The target is a GGDEF domain-containing protein from Anaerostipes.

Target sequence: MFTGDKASARLFCMERDITELKQQQIKLKTSAMLDGSTGLYNKKTSEHMIRQRLGKQSEGQKYALFMIDIDDFKAINDSYGHMEGDAVIAQTALQLKKLFSPADITGRFGGDEFIVFFDEISDRKEIEEKAEKIKEMLRSAGMNVSFSVGIAVSEGRNMTFEVLYKKADSALYATKQRGKDGYTIYTVSEV

Starting nanobody, numbered sequentially along the chain: QVQLVESGGGLVQAGGSLRLSCAASGRSISRYNMGWFRQAPGKERESVAAIGALTGFTHYADSVKGRFTISRDNSKNTVYLQMNSLKPEDTAVYYCAALKNGDYLTVENVDYWGQGTQVTVSS

Predicted starting complex, target first:
Amino acid sequence: MFTGDKASARLFCMERDITELKQQQIKLKTSAMLDGSTGLYNKKTSEHMIRQRLGKQSEGQKYALFMIDIDDFKAINDSYGHMEGDAVIAQTALQLKKLFSPADITGRFGGDEFIVFFDEISDRKEIEEKAEKIKEMLRSAGMNVSFSVGIAVSEGRNMTFEVLYKKADSALYATKQRGKDGYTIYTVSEV
Amino acid sequence: QVQLVESGGGLVQAGGSLRLSCAASGRSISRYNMGWFRQAPGKERESVAAIGALTGFTHYADSVKGRFTISRDNSKNTVYLQMNSLKPEDTAVYYCAALKNGDYLTVENVDYWGQGTQVTVSS
């Protein structure tokens, strides 16, 4: 034990400086992973986390990729202004966080486009229930805003993000072609 | 044309409460961002509160945050301002406003004004 107060004060100051540096590093890493306006994972982080999660799936374990677009988002901005458009984006992110757990991967892929990776699914009805809740989540909050959703469902270890994403994107396009405000679910087989 | 008529103003002691109402006619206000503005004698008209038509999100001037609450009831074509913990500096003519789009905080973004209602807060 030091008898001099000077040596103890110096060591204590050094420990405080190291703690502050670690906290600054955590803030920098966190900001690099998140979309600044919504707090959801950004596109690159979402892709990385999904690729890692796909590699950890057990045989027979089901999962789904949701691609979610705000319908007519340009028209919302044109009719109500960009402050209302930004509020719609913020509320969408908030509602997605409520519908999915922190264990799910929820990200923002673009201005009005969102993505969710939902795994540990035992029953296809769980996917349909999530899809229906996404479809209604802003209307249930009193906003007349709808979504187009594309969903790719798969299982097992051999799926890549690129294949799953292309299929979910194709499903999203089909939803938009049917008049928006809805969802399309495709099942993806491994090859 | 939207016509806006404010009511509920009056004289109140500091610390008191008032609820302003803004009844709209002519057209539905459901598509308008709505706001309350105020103008004290010798001062410029300033934004007090606003509420978004689509989202219902609210915005408040710093001087009234935590004390005032804006709300709307589209079925009654009416906007409200609940004013609590009133201070003498809240004394002003209060105006209801209908906005289309753009910045809620400026008088230049107002399409329609109400006639105003006087609020006087005494010490």
């Amino acid at each position: 034990m030091f008898t001099g107060d000077k040596a103890s004060a110096r060591l204590f100051c050094m420990e405080r400086d190291i703690t502050e540096l670690k906290q600054q590093q955590i803030k920098l890493k966190t900001s690099a992973m998140l979309d600044g306006s919504t707090g959801l994972y950004n596109k690159k982080t979402s892709e990385h986390m999904i690729r890692q999660r796909l590699g950890k799936q057990s045989e027979g374990q089901k999962y789904a990729l949701f691609m979610i677009d705000i319908d007519d988002f340009k028209a919302i901005n044109d009719s109500y202004g960009h402050m209302e458009g930004d509020a719609v984006i913020a509320q969408t992110a908030l509602q997605l966080k409520k519908l999915f757990s922190p264990a799910d991967i929820t990200g923002r892929f673009g201005g009005d486009e969102f993505i969710v990776f939902f795994d540990e699914i035992s029953d296809r009805k769980e996917i349909e229930e999530k899809a229906e809740k996404i479809k209604e989540m802003l209307r249930s909050a009193g906003m007349n805003v709808s979504f187009s959703v594309g969903i790719a469902v798969s299982e097992g270890r051999n799926m890549t993000f690129e294949v799953l994403y292309k299929k979910a994107d194709s499903a999203l396009y089909a939803t938009k072609q049917r008049g928006k405000d809805g969802y399309t679910i495709y099942t993806v087989s491994e090859v | 044309q939207v016509q806006l008529v404010e009511s509920g103003g009056g004289l109140v002691q500091a610390g008191g409460s008032l609820r302003l109402s803004c009844a709209a006619s002519g057209r539905s206000i459901s598509r308008y961002n709505m706001g309350w503005f105020r103008q004290a004698p010798g001062k410029e008209r300033e934004s007090v509160a606003a509420i978004g038509a689509l989202t219902g999100f609210t915005h408040y001037a710093d001087s009234v945050k935590g004390r005032f609450t804006i709300s709307r009831d589209n079925s009654k074509n009416t906007v409200y301002l609940q004013m609590n913990s009133l201070k003498p500096e809240d004394t002003a003519v209060y105006y209801c406003a209908a906005l289309k789009n753009g910045d809620y905080l400026t008088v230049e973004n107002v399409d329609y004004w109400g006639q105003g209602t006087q609020v006087t807060v005494s010490s």

The structures here are computed rather than measured, so every effect on binding is a prediction.

## Trial 1: Leu54

The binder's Leu54, in CDR2, rests against the target's Ile76, Tyr80, Val88 and Val145, and its backbone hydrogen-bonds to Glu84. What happens with tyrosine in place of Leu54?

Result: Binding is predicted to weaken sharply, and no reliable bound arrangement emerges. This largely hydrophobic pocket may be too tight for a hydroxyl-bearing ring. The starting design remains the parent, the best design so far.

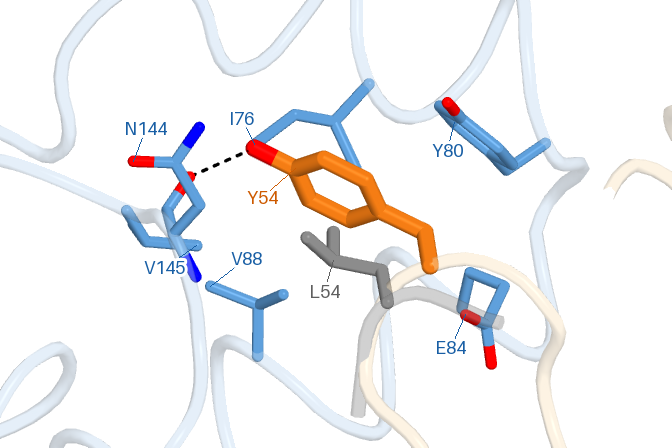
Tyrosine in place of Leu54 near the target's Ile76, Tyr80 and Val145, with the old side chain gray, the new one orange and target residues blue. Each close-up shows one of several predicted models, with close polar atoms joined by dashes; a bond that most other predictions lack is treated as absent in the text.

## Trial 2: Phe57

Also in CDR2, Phe57 lies against the target's Ala87 and Gln91. How does leucine in place of Phe57 fare?

Result: The prediction is about level, and the parent stays. Leucine keeps only the Gln91 contact, while the binder's Asn101 gains one with the target's Gly81. The ring appears dispensable.

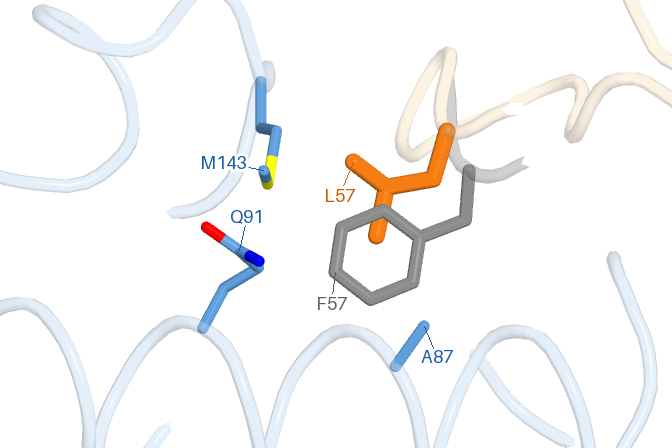
Leucine in place of Phe57, with the target's Ala87, Gln91 and Met143.

## Trial 3: Gly52 and Leu54

The binder's Gly52 only grazes the target's Glu84, while Leu54 occupies the hydrophobic pocket. What follows from methionine in place of Gly52 and valine in place of Leu54?

Result: The pair comes out far behind in the prediction, with no dependable pose. Methionine may crowd the loop, or valine may underfill the pocket; their effects cannot be separated.

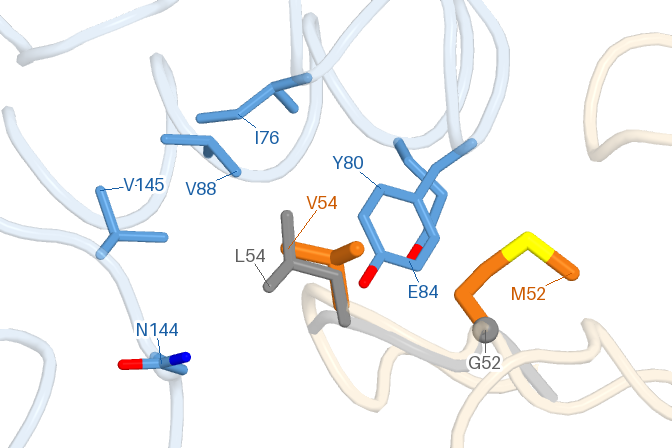
Methionine at 52 and valine at 54, overlaid on the parent's pose near the target's Ile76, Tyr80 and Glu84.

## Trial 4: Thr55

In CDR2, Thr55 hydrogen-bonds to the target's Glu84 through both backbone and side chain, and touches Ala87 and Met143. What does aspartate in place of Thr55 do?

Result: It is predicted to weaken binding greatly, leaving the binder's placement uncertain. The likely reason is that a hydrogen-bond donor becomes a negative charge beside the negative Glu84.

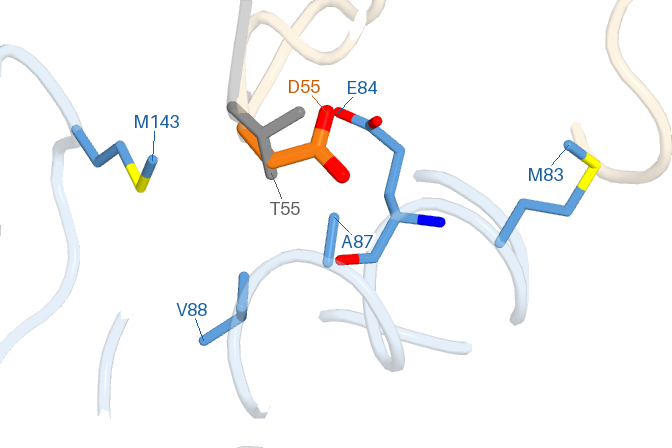
Aspartate in place of Thr55, overlaid on the parent's pose near the target's Glu84, Ala87 and Met143.

## Trial 5: Leu54 and Phe57

Leu54 sits in the target's pocket, and Phe57 meets its Ala87 and Gln91. What about arginine in place of Leu54 with tyrosine in place of Phe57?

Result: Predicted binding falls steeply, and no trustworthy pose is found. A long, charged side chain in a hydrophobic pocket is the likelier cause, though tyrosine is not tested alone.

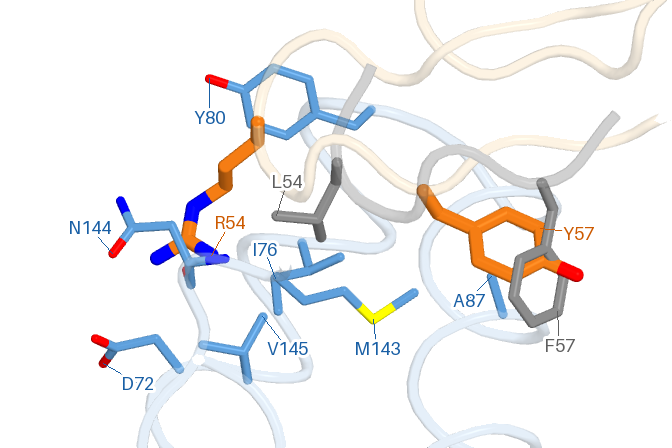
Arginine at 54 and tyrosine at 57, with the target's Ile76, Tyr80 and Ala87.

## Trial 6: Ala53 and Thr55

The binder's Ala53 touches the target's Tyr80 and, like Thr55, bonds to Glu84 through its backbone. How does the loop take arginine in place of Ala53 and leucine in place of Thr55?

Result: This variant lands far behind in the prediction, without a convincing docked position. Arginine may be too bulky, and leucine lacks threonine's hydroxyl for Glu84. Either could be responsible.

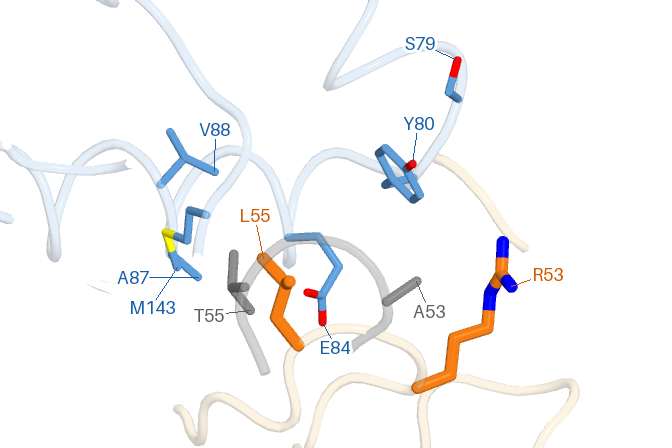
Arginine at 53 and leucine at 55, with the target's Tyr80, Glu84 and Met143.

## Trial 7: Phe57

The parent still has Phe57 against the target's Ala87 and Gln91. Does histidine in place of Phe57 matter?

Result: Predicted binding hardly moves, so the parent is retained. The smaller, more polar ring touches only Ala87, again suggesting a tolerant position.

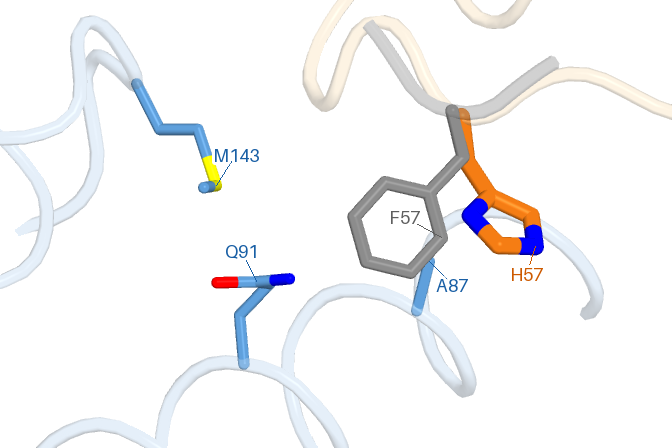
Histidine in place of Phe57, with the target's Ala87, Gln91 and Met143.

## Trial 8: Leu54 and Gly102

Leu54 fills the pocket, while Gly102, in CDR3, brushes the target's Gly81 and Met83. What comes of arginine in place of Leu54 and alanine in place of Gly102?

Result: The substitutions are predicted to weaken binding severely, and the pose is unresolved. Arginine at 54, shared with trial 5, is the main suspect, although alanine's part is unknown.

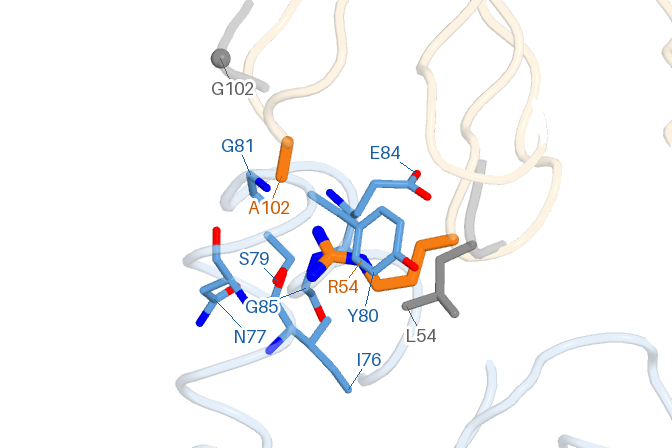
Arginine at 54 and alanine at 102, overlaid on the parent's pose near the target's Ile76, Tyr80 and Gly81.

## Trial 9: Phe57 and Gly102

Phe57 contacts the target's Ala87 and Gln91, and Gly102 scarcely reaches its Gly81 and Met83. What happens with valine in place of Phe57 and isoleucine in place of Gly102?

Result: The pair is predicted to strengthen binding, and this design becomes the parent. Val57 meets Met83, Glu84 and Ala87. Ile102 also lies against Met83 and forms a backbone-to-backbone hydrogen bond with Tyr80.

The rest of CDR3 trades contacts: Asp103 now engages the target's Gly81 and His82, while Asn101 loses Asp78 and Tyr80, and Tyr104 leaves Met83. Enclosing Met83 with branched hydrophobic side chains plausibly helps, but neither substitution can take the credit alone.

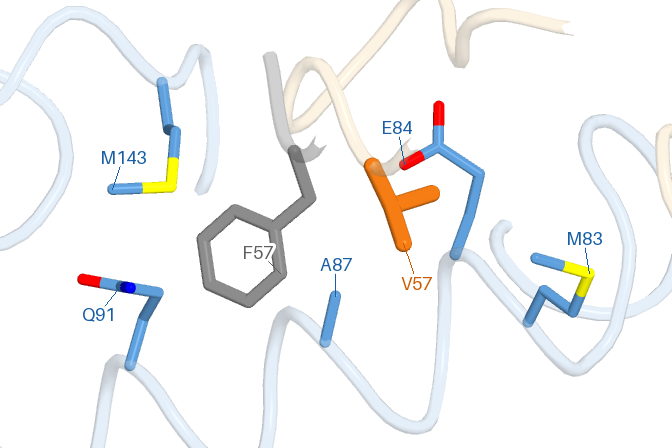
Valine in place of Phe57, with the target's Met83, Glu84 and Ala87.

## Trial 10: Tyr104

In the new parent, Tyr104 of CDR3 has no persistent contact with the target. What is the effect of serine in place of Tyr104?

Result: The two designs are roughly tied in the prediction, and tyrosine stays. Serine makes no lasting contact either, which probably explains the tie, though Leu54 picks up a contact with the target's Val88.

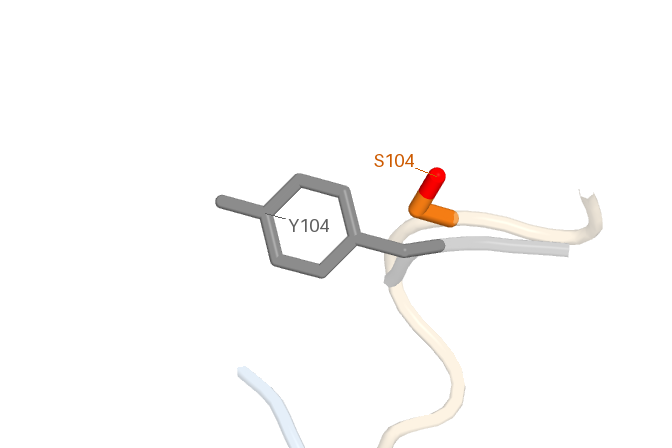
Serine in place of Tyr104, with no target residue near enough to draw.

## Trial 11: Asp103

The binder's Asp103 nestles against the target's Gly81 and His82, hydrogen-bonding to the His82 side chain and the backbone of His82 and Met83. How does glutamate in place of Asp103 compare?

Result: It comes out far behind in the prediction. Glutamate only skims His82, and the hydrogen bonds disappear. With the charge unchanged, the extra methylene probably carries the carboxylate past its partners.

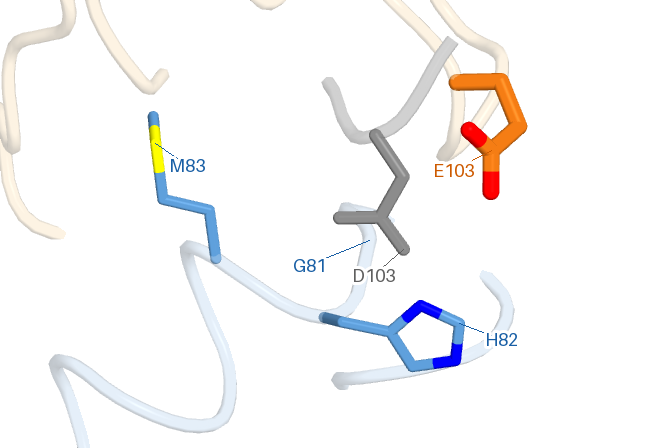
Glutamate in place of Asp103, with the target's Gly81, His82 and Met83.

## Trial 12: Arg31

Arg31, in CDR1, makes only glancing contact with the target's Tyr80. What does reversing the charge, with glutamate in place of Arg31, do?

Result: The change is predicted to strengthen binding and is carried forward. Glutamate touches Tyr80 just as lightly, so the contacts do not explain the gain.

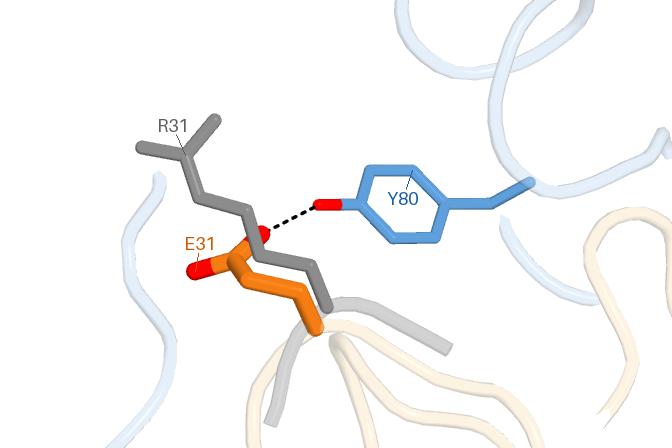
Glutamate in place of Arg31, with the target's Tyr80.

## Trial 13: Asn33

Also in CDR1, Asn33 hydrogen-bonds to the backbone of the target's Tyr80. What happens with alanine in place of Asn33?

Result: Alanine comes out ahead in the prediction and joins the parent. It has no stable target contact, and the bonds from Ile102 to Tyr80 and from Asp103 to the His82 side chain also vanish. These losses cannot account for the improvement; perhaps a smaller residue lets the loops settle more easily.

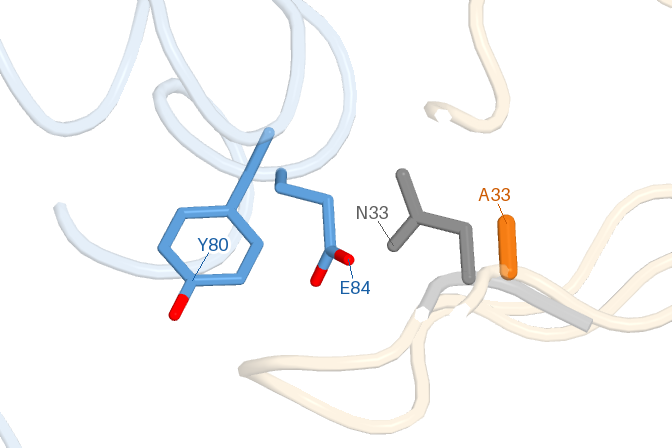
Alanine in place of Asn33, with the target's Tyr80 and Glu84.

## Trial 14: Leu54 and Ile102

Leu54 now contacts the target's Ile76, Tyr80, Asn144 and Val145, and Ile102 rests on its Met83. What follows from glutamine in place of Leu54 and leucine in place of Ile102?

Result: A large loss of binding is predicted. Gln54 keeps Tyr80 and the backbone bond to Glu84, and hydrogen-bonds to the Asn144 backbone, but gives up Ile76 and Val145. Leu102 still touches Met83, whereas Val57 no longer does, and Thr55 trades Val88 for Glu84. The new bond seems a poor exchange for hydrophobic contact, though Leu102 may contribute.

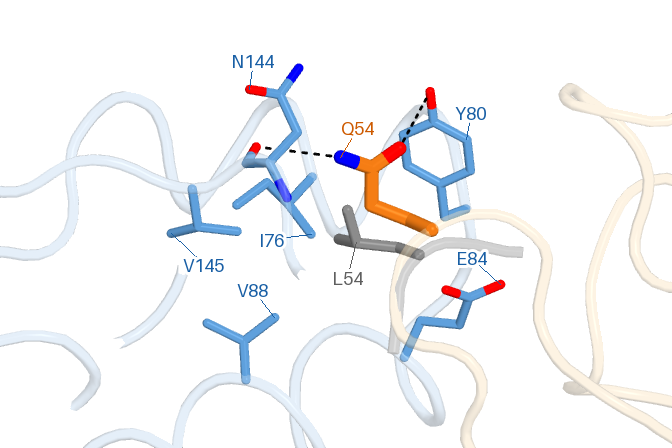
Glutamine in place of Leu54, with the target's Ile76, Tyr80, Asn144 and Val145.

## Trial 15: Thr58

Thr58, in CDR2, is only marginally in touch with the target's Met83. Does valine in place of Thr58 make a difference?

Result: The prediction is essentially unchanged, and threonine remains. Valine is similar in shape and just as peripheral, so the hydroxyl seems to matter little.

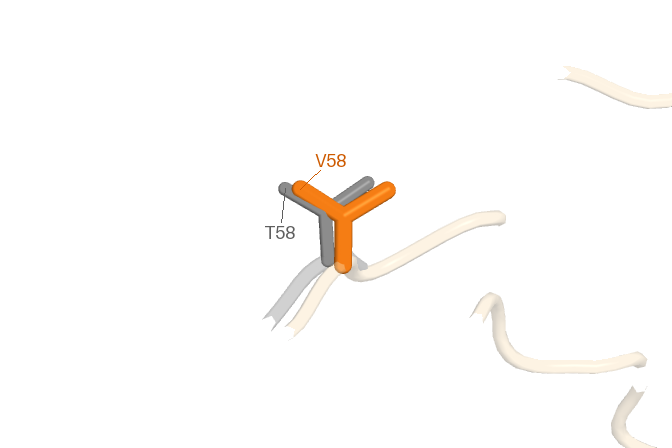
Valine in place of Thr58, with no target residue near enough to draw.

## Trial 16: Leu54 and Ile102

Leu54 still occupies the target's pocket, with Ile102 on its Met83. What if they swap, with isoleucine in place of Leu54 and leucine in place of Ile102?

Result: The swap is predicted to weaken binding, so the parent stands. Ile54 touches Ile76, Tyr80 and Glu84 and keeps its backbone bond, but misses Asn144 and Val145. Leu102 retains Met83, and Val57 again loses it. Since trial 14 also carries Leu102, the milder loss here suggests that the pocket prefers isoleucine to polar glutamine. Either substitution could explain the shortfall against the parent.

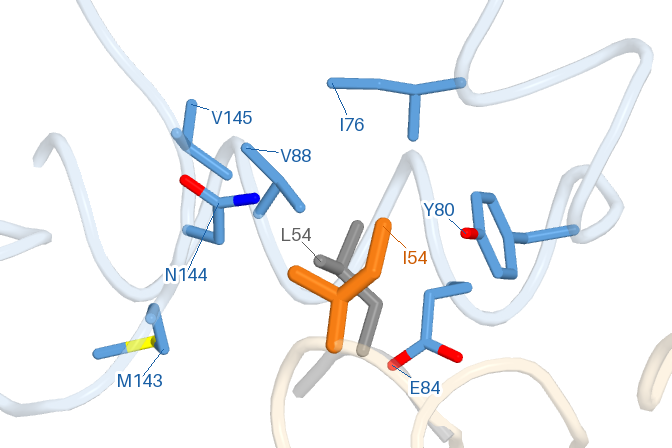
Isoleucine in place of Leu54, with the target's Ile76, Tyr80, Glu84 and Val145.

## The final design

The best design comes from trial 13 and carries Glu31, Ala33, Val57 and Ile102. It finishes far ahead of the start in the prediction, with moderate confidence in its modeled interface.

Final sequence: QVQLVESGGGLVQAGGSLRLSCAASGRSISEYAMGWFRQAPGKERESVAAIGALTGVTHYADSVKGRFTISRDNSKNTVYLQMNSLKPEDTAVYYCAALKNIDYLTVENVDYWGQGTQVTVSS

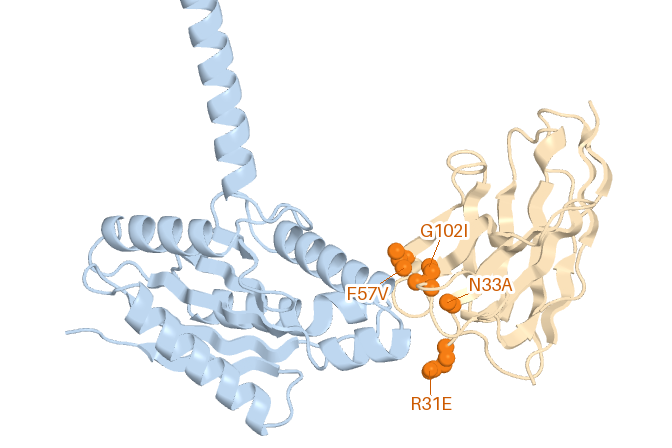
The final complex, with the target pale blue, the binder pale orange and side chains that differ from the start as orange spheres.

## What this target wants

The predictions favor a CDR2 loop whose backbone at 53 to 55 hydrogen-bonds to the target's Glu84. Small Ala53 sits against Tyr80, Leu54 fills the pocket between Ile76, Tyr80 and Val145, and Thr55 offers Glu84 a hydroxyl. They also favor surrounding the target's Met83 with the binder's Val57, His59 and Ile102, and keeping a short aspartate at 103 to meet the backbone of His82 and Met83.

In CDR1, glutamate at 31 and alanine at 33 are preferred for unclear reasons, while 57, 58 and 104 tolerate some change. The predictions argue against a negative charge at 55, a longer acid at 103, and replacing Leu54: every variant without it falls behind, although only tyrosine is tested alone.